Exploring an antibody interface on a UPF0033 domain

The surface this antibody covers is made of a short piece of strand, a loop and one face of a helix. Leucines and a proline form a greasy patch, with arginines and acidic side chains around it. It belongs to a UPF0033 domain-containing protein from Alphaproteobacteria, and the binder is an Fv, the paired variable domains of a heavy chain (HC) and a light chain (LC).

The target: MTESPDLRLDLRGLRCPLPVLRLEATLRAAAPGTRIELSTDDPLAKIDIPHAARQGGHECRCLIDGEVCVFEVTKAEGAP

The starting Fv: VH: QITLKESGPTLVKPTQTLTLTCTFSGFSLTTRHIGVSWIRQPPGKALEWLASIFWIDSKFYNPSLKSRLTVTKDTSKNQVVLTMTNMDPVDTATYYCARADEFLFDYWGQGTLVTVSS VL: DIQMTQSPSSLSTSVGDRVTITCRASQDIINYLAWYQQKPGKAPKLLIYDATNLQSGVASRFSGSGSGTDFTFTISSLQPEDVATYFCQQDDYLPWTFGQGTKLEIK

Here is the predicted structure of the unmutated complex.
């Protein structure tokens, strides 16, 4: 991690559908360009998080891939 | 109009199993983002979240009570059922069901007082 | 579990007064906090979500502020119908937890 995110979400312990619901709600409230760092240990969320972010037009990259995954999601410019 | 109503016994003996039914109308538990939750309030004490069940049948339980709780749904009847085993006098409380819109408990039933006594 | 501590535990004040209730979380919950009103003998009613957002149909004299661990609920001008117990609730981490409540009365 070379830069601090604008928001940090600890989603460990949550299971489908809660991690995606939290991400979607956070993205709706965020300004364009907001960088969200989130962590999850739900095997389904490791697949669902990148999918949900990209379906909303946002950037998503996996920073750590392990038992706990860490993603950085950036709210797209022009997204509501 | 969204409504929820709790039904079941009002008096239970220690060690018995409590079964409560939440019957709701004005929304469907097939709608994305929607869940139904059970919350209780002992007399004069704080609310305590017990369990939630969501439209995709995902279930969540308060860890302190997880071994005693089961929540199920019947979407065709607009019902959610809570089962709580091995009841004890400390479990005396008003039991509520509430709609969860994502993480918000935005509509609540009137509640039902359950007394656990010998 | 995240502990939610409210202050004060009870409050008695006059119609028209400003009422302030605080809620402190035992760890950072960002803005994932709701405020509920519970009138005697009735179920809780959601007033405020995400710390600051007024639920639809709720009077504008109610407001919320704060983030992180320290949150404030305000009634700008107390009305007779506001006699109730007020609770905060965090929805950031399971189990979701509630404050012990603040009982509001009118002198």
């Amino acid at each position: 991690m070379t830069e601090s995110p604008d928001l940090r979400l600890d989603l460990r312990g949550l299971r489908c559908p809660l991690p995606v619901l939290r991400l979607e709600a956070t993205l709706r409230a965020a300004a364009p360009g907001t960088r969200i760092e989130l962590s999850t240990d739900d095997p389904l969320a490791k697949i669902d998080i990148p999918h949900a972010a990209r379906q909303g037009g946002h950037e998503c990259r996996c920073l750590i891939d392990g038992e706990v995954c860490v993603f950085e999601v950036t709210k797209a410019e022009g997204a509501p | 109009q969204i409504t929820l109503k709790e039904s079941g016994p009002t008096l239970v003996k220690p060690t018995q199993t409590l079964t409560l039914t939440c019957t709701f109308s004005g929304f469907s538990l097939t709608t994305r983002h929607i869940g139904v939750s059970w919350i209780r309030q002992p007399p004069g004490k704080a609310l305590e979240w017990l369990a939630s069940i969501f439209w995709i049948d995902s279930k969540f339980y308060n860890p302190s009570l997880k071994s005693r709780l089961t929540v199920t749904k019947d979407t065709s009847k607009n019902q959610v059922v809570l089962t709580m085993t091995n009841m004890d006098p400390v479990d005396t409380a008003t039991y509520y069901c509430a709609r969860a819109d994502e993480f918000l408990f935005d509509y609540w039933g009137q509640g039902t007082l359950v007394t656990v006594s010998s | 579990d995240i502990q939610m501590t409210q202050s004060p535990s009870s409050l008695s004040t006059s119609v028209g007064d400003r009422v302030t209730i605080t809620c402190r979380a035992s760890q950072d919950i960002i803005n994932y906090l709701a405020w509920y009103q519970q009138k005697p003998g009735k179920a809780p009613k959601l007033l405020i979500y995400d710390a600051t957002n007024l639920q639809s149909g709720v009077a504008s004299r109610f407001s919320g502020s704060g983030s992180g661990t320290d949150f404030t609920f305000t009634i700008s001008s107390l009305q007779p119908e506001d006699v109730a117990t007020y609770f905060c609730q965090q929805d950031d981490y399971l189990p979701w937890t509630f404050g012990q409540g603040t009982k509001l009365e009118i002198k």

All structures and effects described here are predictions from a structural model, plausible but never measured. Numbering is sequential along each chain, not by an antibody scheme. Binder residues carry HC or LC, and unlabelled residues are the target's.

At the start, CDR-H2 lies over Pro17 and its neighbours, CDR-H3 meets the helix, and the light chain reaches Arg22 and the strand. Each round mutates the best design so far, called the reference, and is judged against it.

Round 1 is HC A100L, in CDR-H3. According to the prediction, this variant binds far better than the starting design. Neither the alanine nor the leucine keeps a steady contact with the target, so direct contacts don't explain the gain. HC Phe54 does newly rest against Leu21, which may mean that the larger side chain supports the binding loops from within. The variant becomes the reference.

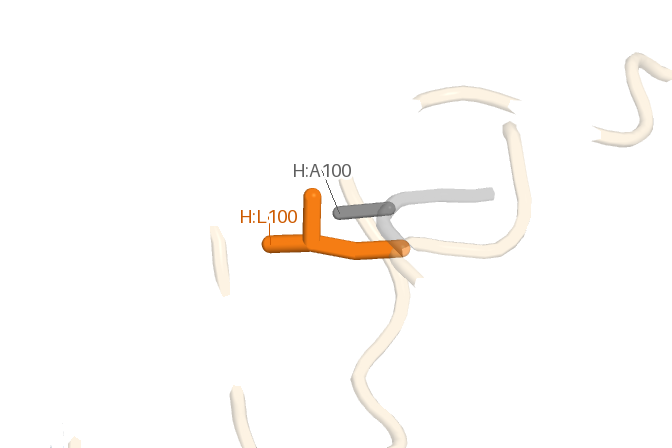
HC A100L has no target residue near enough to draw; in the close-ups, old side chains are gray, new ones orange and target residues blue. Each close-up shows one of several predicted models, with close polar atoms joined by dashes; the discussion ignores those that don't recur across predictions.

Round 2 combines HC H33M/S58W with LC Y32W, and the computed effect is very unfavorable for binding. In the reference, HC His33 in CDR-H1 touches Leu21 and hydrogen bonds to Glu24, HC Ser58 in CDR-H2 bonds to the Cys16 backbone, and LC Tyr32 in CDR-L1 leans on Arg22. The variant cannot be placed reliably on the target. Lost hydrogen bonds or added bulk could be responsible, but no single mutation can be blamed.

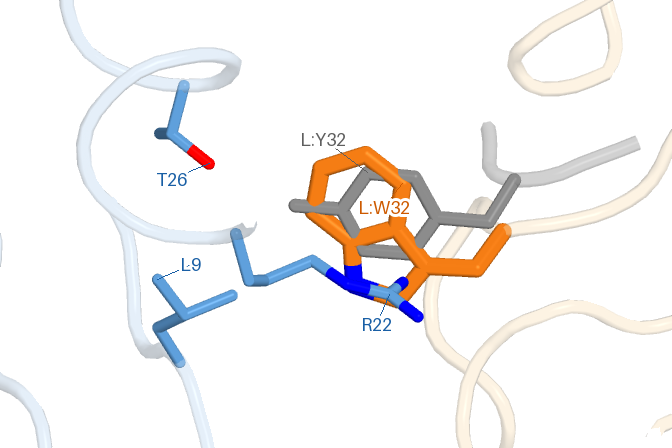
LC Y32W with target Leu9, Arg22 and Thr26.

Round 3 brings HC H33Y/W55Y/F60A, and the binder's modelled hold loosens sharply. Tyrosine at HC 33 keeps the histidine's contacts. In CDR-H2, tyrosine at HC 55 retains Pro17 but gives up Leu21, while alanine at HC 60 is too short to cover Arg15, Pro17 and Leu18 as phenylalanine does. HC Phe54 also leaves Leu21. Together, the changes probably leave too much of the greasy patch uncovered.

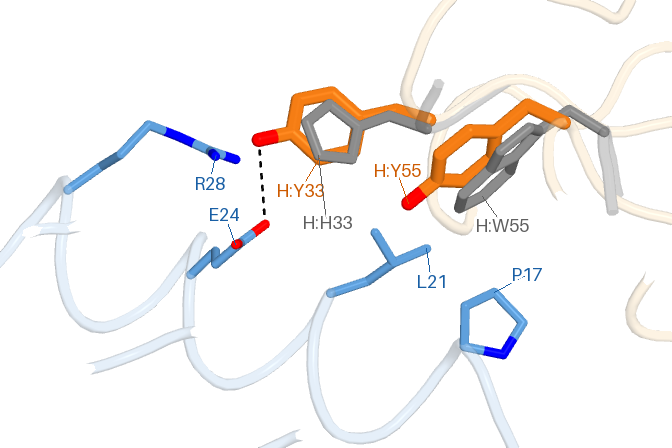
HC H33Y/W55Y with target Pro17, Leu21, Glu24 and Arg28.

Round 4 joins HC F60Y/F103Q to LC Y93N, which the model says greatly weakens the interface. Beforehand, HC Phe60 covers Arg15, Pro17 and Leu18, HC Phe103 in CDR-H3 sits against Leu18, Leu21 and Arg22, and LC Tyr93 grazes Asp10. No dependable arrangement emerges for the variant, so its contacts are unknown. Putting more polar side chains in place of both phenylalanines is a plausible cause.

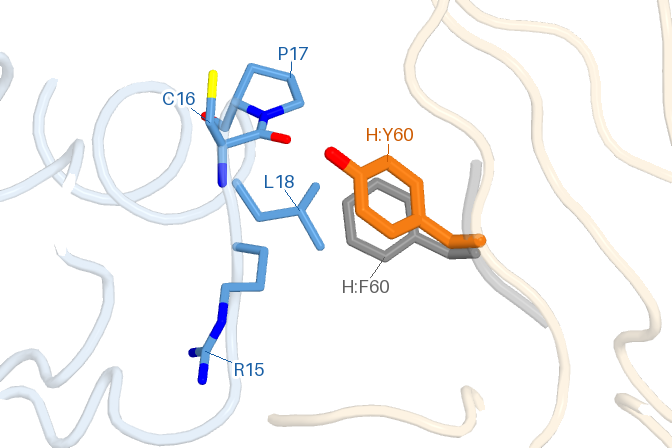
HC F60Y, laid onto the earlier design's pose, with target Arg15, Cys16, Pro17 and Leu18.

Round 5 is LC Y93K, in CDR-L3, and our model estimates that it boosts binding. Where the tyrosine only brushes Asp10, the lysine forms a salt bridge with it and hydrogen bonds to the backbone of Asp10 and Arg12. A flexible, positive side chain seems well suited to this edge, where an acid and backbone oxygens can share its amino group. The mutation joins the reference.

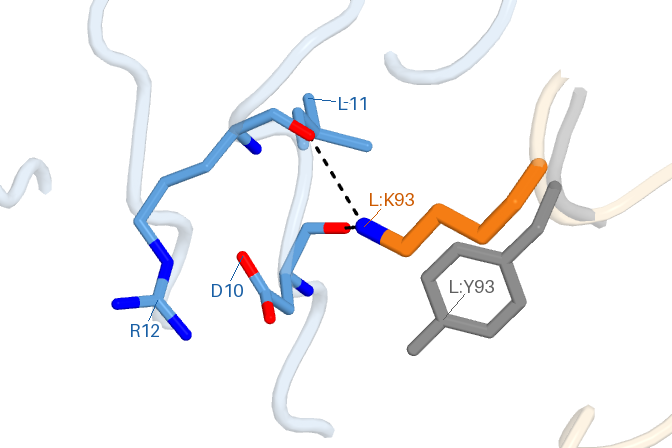
LC Y93K with target Asp10, Leu11 and Arg12.

In round 6, with HC F60L, predicted recognition of the target is about equal to that of the reference. Leucine keeps Arg15 and Leu18 but lets go of Pro17. Elsewhere, LC Leu94 gains Leu14 and LC Trp96 gains Leu18, while HC Phe54 loses Leu21. A smaller hydrophobic side chain apparently serves as well as the ring, and the reference stays as it is.

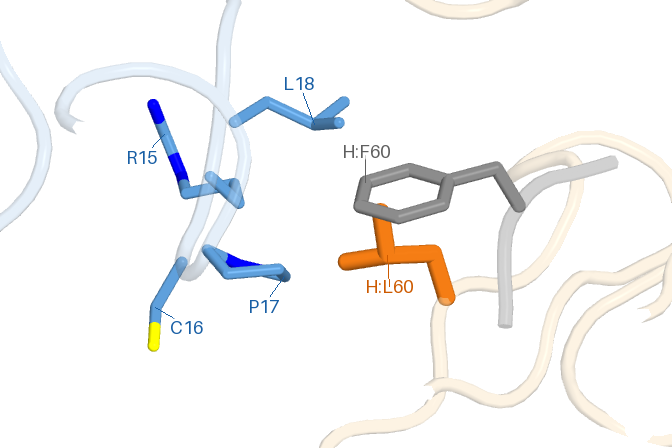
HC F60L beside target Arg15 through Leu18.

Round 7 tries HC F103E, which is predicted to bind far worse than the reference. The glutamate still touches Leu18 and Arg22, and even forms a salt bridge with the arginine, but it loses Leu21, as does HC Phe54. Meanwhile, Arg22 trades its salt bridge with LC Asp91 for one with LC Asp92. The likely lesson is that pairing with an arginine already served by an acid cannot repay the cost of putting a charge among leucines.

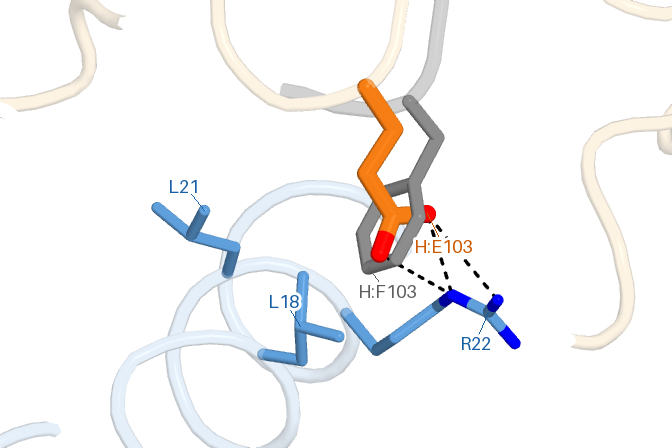
HC F103E with target Leu18, Leu21 and Arg22.

Round 8 takes HC F60Y alone, and the computed effect on binding is unfavorable. The tyrosine stays on Arg15 and Pro17 and adds hydrogen bonds to the backbone of Arg15 and Cys16, but no longer covers Leu18. Phenylalanine and leucine both reach Leu18, which suggests that this nonpolar contact is worth more than the new bonds.

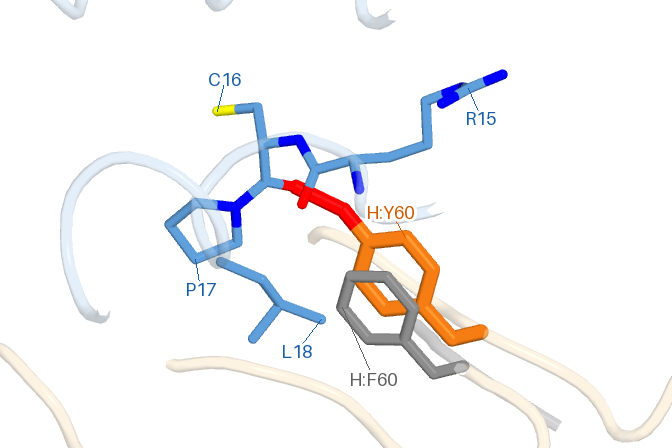
HC F60Y beside target Arg15 through Leu18.

With HC F54L in round 9, the expected hold on the target loosens. This CDR-H2 phenylalanine spans Pro17, Leu18 and Leu21, whereas leucine reaches only Pro17. HC Ser58 also loses its bond to Cys16, and HC Phe60 comes off Arg15. The broad ring may both cover the patch and help seat the rest of its loop.

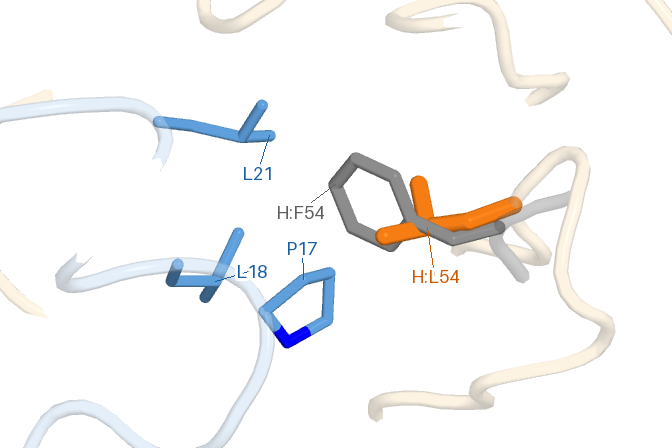
HC F54L with target Pro17, Leu18 and Leu21.

Round 10 is HC E102Y, in CDR-H3, and the model says it leaves the interface about as strong as before. The glutamate pairs with Arg28 but sits near the like charge of Glu24. Tyrosine removes both the attraction and the repulsion, lying against Leu21 and Arg28 and hydrogen bonding to the latter, while HC His33 loses Leu21 and Glu24. Gains and losses seem to cancel, and the mutation is not kept.

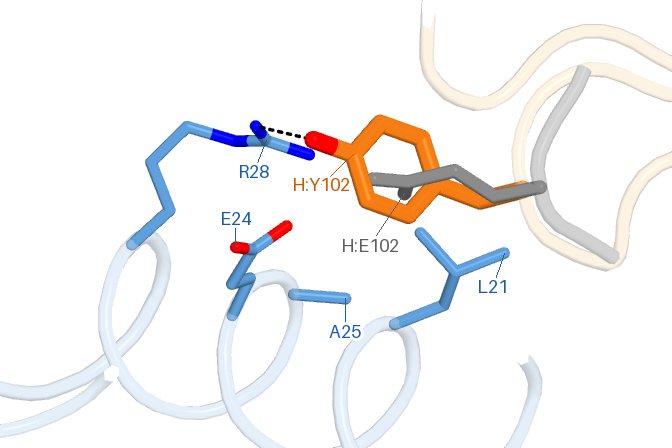
HC E102Y with target Leu21, Glu24, Ala25 and Arg28.

Round 11 combines HC F60D/F103V with LC D92T, and our model estimates that binding is greatly diminished. Aspartate at HC 60 merely skims Arg15 and Leu18, and valine at HC 103 hardly reaches Leu18 and Arg22. LC 92, in CDR-L3, has only glancing contacts before and after, and LC Lys93 loses its bond to the Asp10 backbone. Lost hydrophobic packing is the likeliest explanation, though the mutations are not separated here.

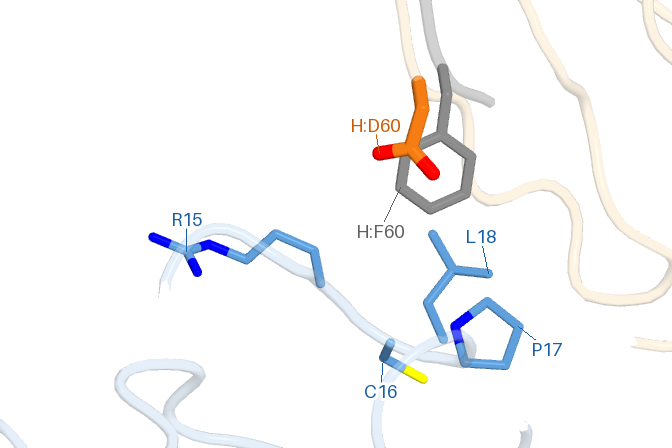
HC F60D beside target Arg15 through Leu18.

In round 12, with HC H33G/F60L and LC I30V, predicted recognition improves over the reference. Glycine at HC 33 gives up the Glu24 bond and most of the contact with Leu21. Leucine at HC 60 again keeps Arg15 and Leu18, and valine at LC 30, in CDR-L1, drops faint contacts with Arg8 and Leu9.

The gains appear elsewhere. HC Glu102 settles on Leu21 and away from Glu24, HC Phe103 reaches Leu14, and LC Asp92 adds a backbone hydrogen bond to Arg22, although HC Phe54 loses Leu21 and LC Lys93 its Asp10 backbone bond. Removing the histidine might give CDR-H3 room to settle, but the credit belongs to the set, and all three mutations enter the reference.

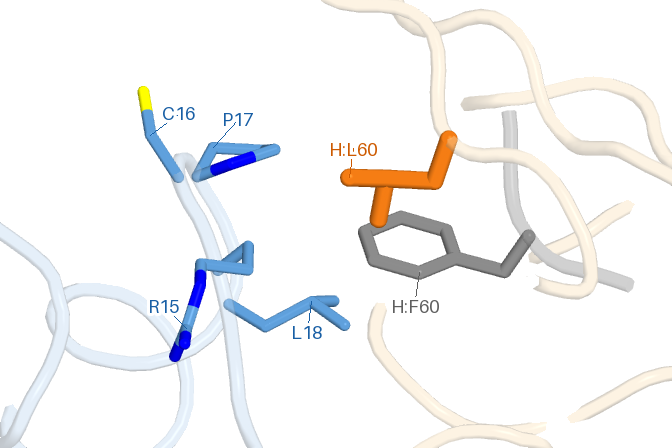
HC F60L with target Arg15, Cys16, Pro17 and Leu18.

Round 13 is HC F54Y, which by the prediction binds much as the reference does. Tyrosine keeps Pro17 and Leu18 and adds Leu21, and LC Lys93 regains the Asp10 backbone. Against that, HC Phe103 loses Leu14 and LC Asp92 its bonds to Arg22. The position appears to accept either ring, and the reference keeps phenylalanine.

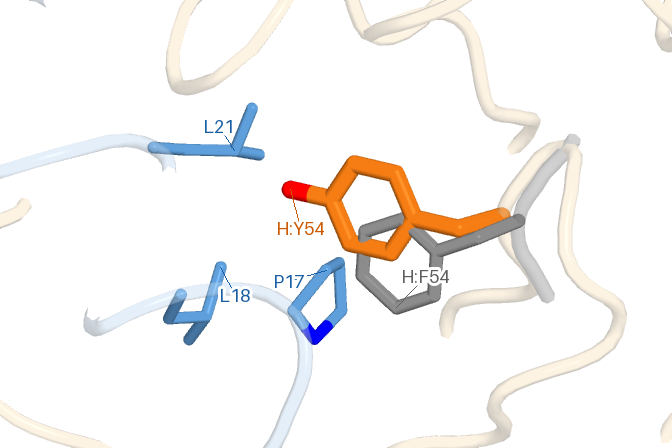
HC F54Y with target Pro17, Leu18 and Leu21.

Round 14 introduces HC F54L/W55Y/F103Y, with a strongly unfavorable effect on computed binding. HC 54 loses Leu18 and HC 55 loses Leu21, leaving both on Pro17 alone. Tyrosine at HC 103 keeps Arg22 but none of the leucines, and LC Leu94 parts from Gly13, Leu14 and Arg15. This broad retreat from the greasy patch probably explains the result, without showing each mutation's share.

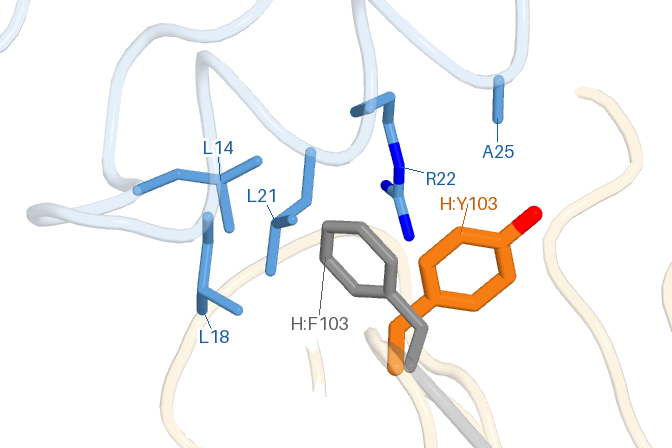
HC F103Y with target Leu14, Leu18, Leu21, Arg22 and Ala25.

With LC D92Y in round 15, the modelled hold is essentially unchanged. The salt bridge to Arg22 goes but the backbone hydrogen bond survives, and LC Lys93 shifts from bonding with the Arg12 backbone to lying against that residue, near its like charge. The acid seems dispensable, perhaps because LC Asp91 still pairs with Arg22. The mutation is not carried forward.

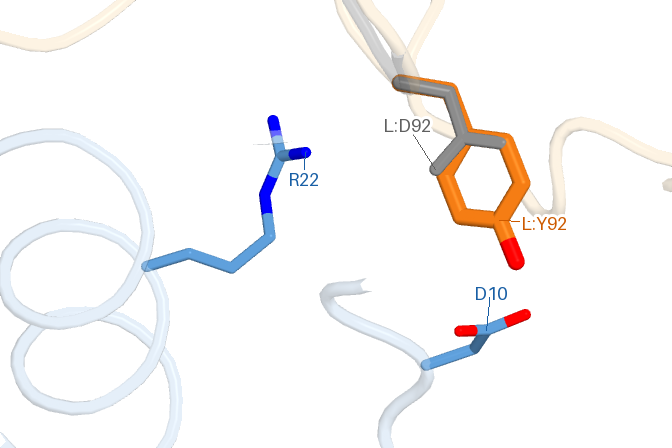
LC D92Y with target Asp10 and Arg22.

Round 16 joins HC R32S/E102G to LC K93P, and the model says the interface weakens severely. These mutations remove the salt bridges to Glu24, Arg28 and Asp10, respectively, and the binder shifts on the target. Serine at HC 32, in CDR-H1, now meets Ala52 and Gln55, glycine at HC 102 only grazes the helix, and proline at LC 93 has no lasting contact. As a group, the charged residues may keep the binder in register.

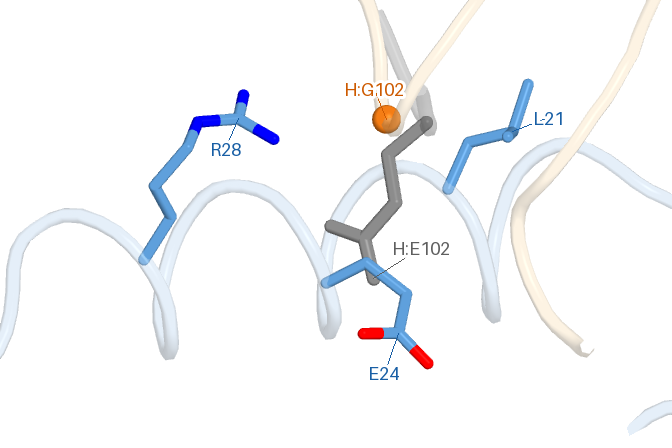
HC E102G, with the old binder laid onto the new pose, beside target Leu21, Glu24 and Arg28.

Round 17 is LC W96L, in CDR-L3, and our model estimates little change in binding. The tryptophan rests on Leu18, while the leucine makes no steady contact. That loss is probably affordable because several other binder residues surround Leu18. The reference retains tryptophan.

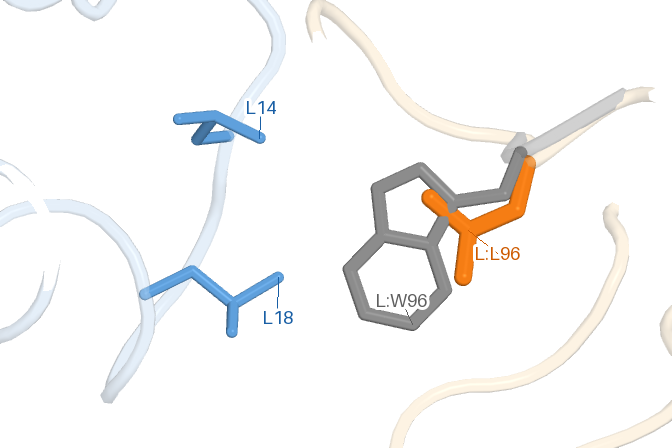
LC W96L with target Leu14 and Leu18.

In round 18, with LC D91Y in the same loop, predicted recognition is on a par with the reference. Tyrosine loses the salt bridge to Arg22 but preserves the backbone hydrogen bond, which needs no particular side chain. Neighbouring LC Asp92 presumably supplies enough negative charge, and the reference is unchanged.

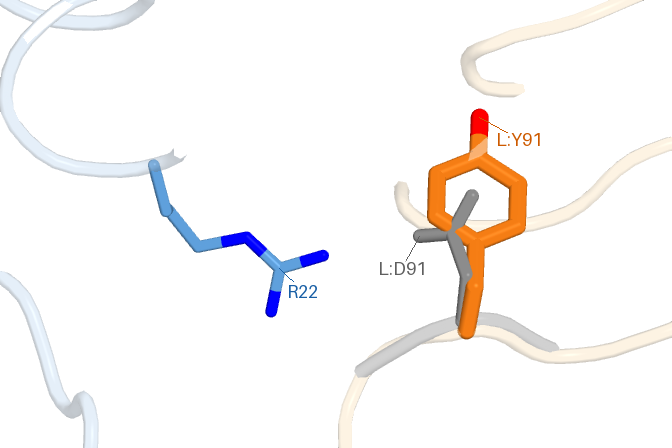
LC D91Y with target Arg22.

The best design overall is the one from round 12, carrying HC H33G/F60L/A100L and LC I30V/Y93K. It is predicted to bind far better than the start, and its interface is modelled with confidence.

The final Fv: VH: QITLKESGPTLVKPTQTLTLTCTFSGFSLTTRGIGVSWIRQPPGKALEWLASIFWIDSKLYNPSLKSRLTVTKDTSKNQVVLTMTNMDPVDTATYYCARLDEFLFDYWGQGTLVTVSS VL: DIQMTQSPSSLSTSVGDRVTITCRASQDIVNYLAWYQQKPGKAPKLLIYDATNLQSGVASRFSGSGSGTDFTFTISSLQPEDVATYFCQQDDKLPWTFGQGTKLEIK

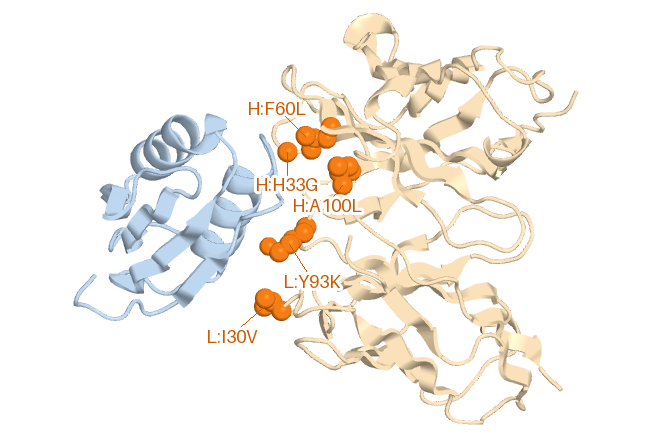
The whole final complex, with the target pale blue, the binder pale orange and side chains that differ from the start as orange spheres.

The predictions favor a binder that covers Pro17, Leu18 and Leu21 with hydrophobic side chains. That means phenylalanine at HC 103, phenylalanine or tyrosine at HC 54, and leucine or phenylalanine at HC 60. Tryptophan at HC 55 also looks worth keeping, though it is only changed in combinations. Away from direct contact, leucine is much preferred to alanine at HC 100, and glycine at HC 33 is favored as part of its set.

Around the patch, the predictions favor complementary charges: lysine at LC 93 for Asp10 and, less certainly, arginine at HC 32 for Glu24. HC 102 can meet Arg28 with glutamate or tyrosine. LC Trp96 and either acid at LC 91 or 92 can be replaced singly, but losing both acids is untested. The changes to avoid are a negative charge at HC 103, leucine at HC 54, stripping the outer salt bridges together, and trading cover of the target's leucines for new polar bonds.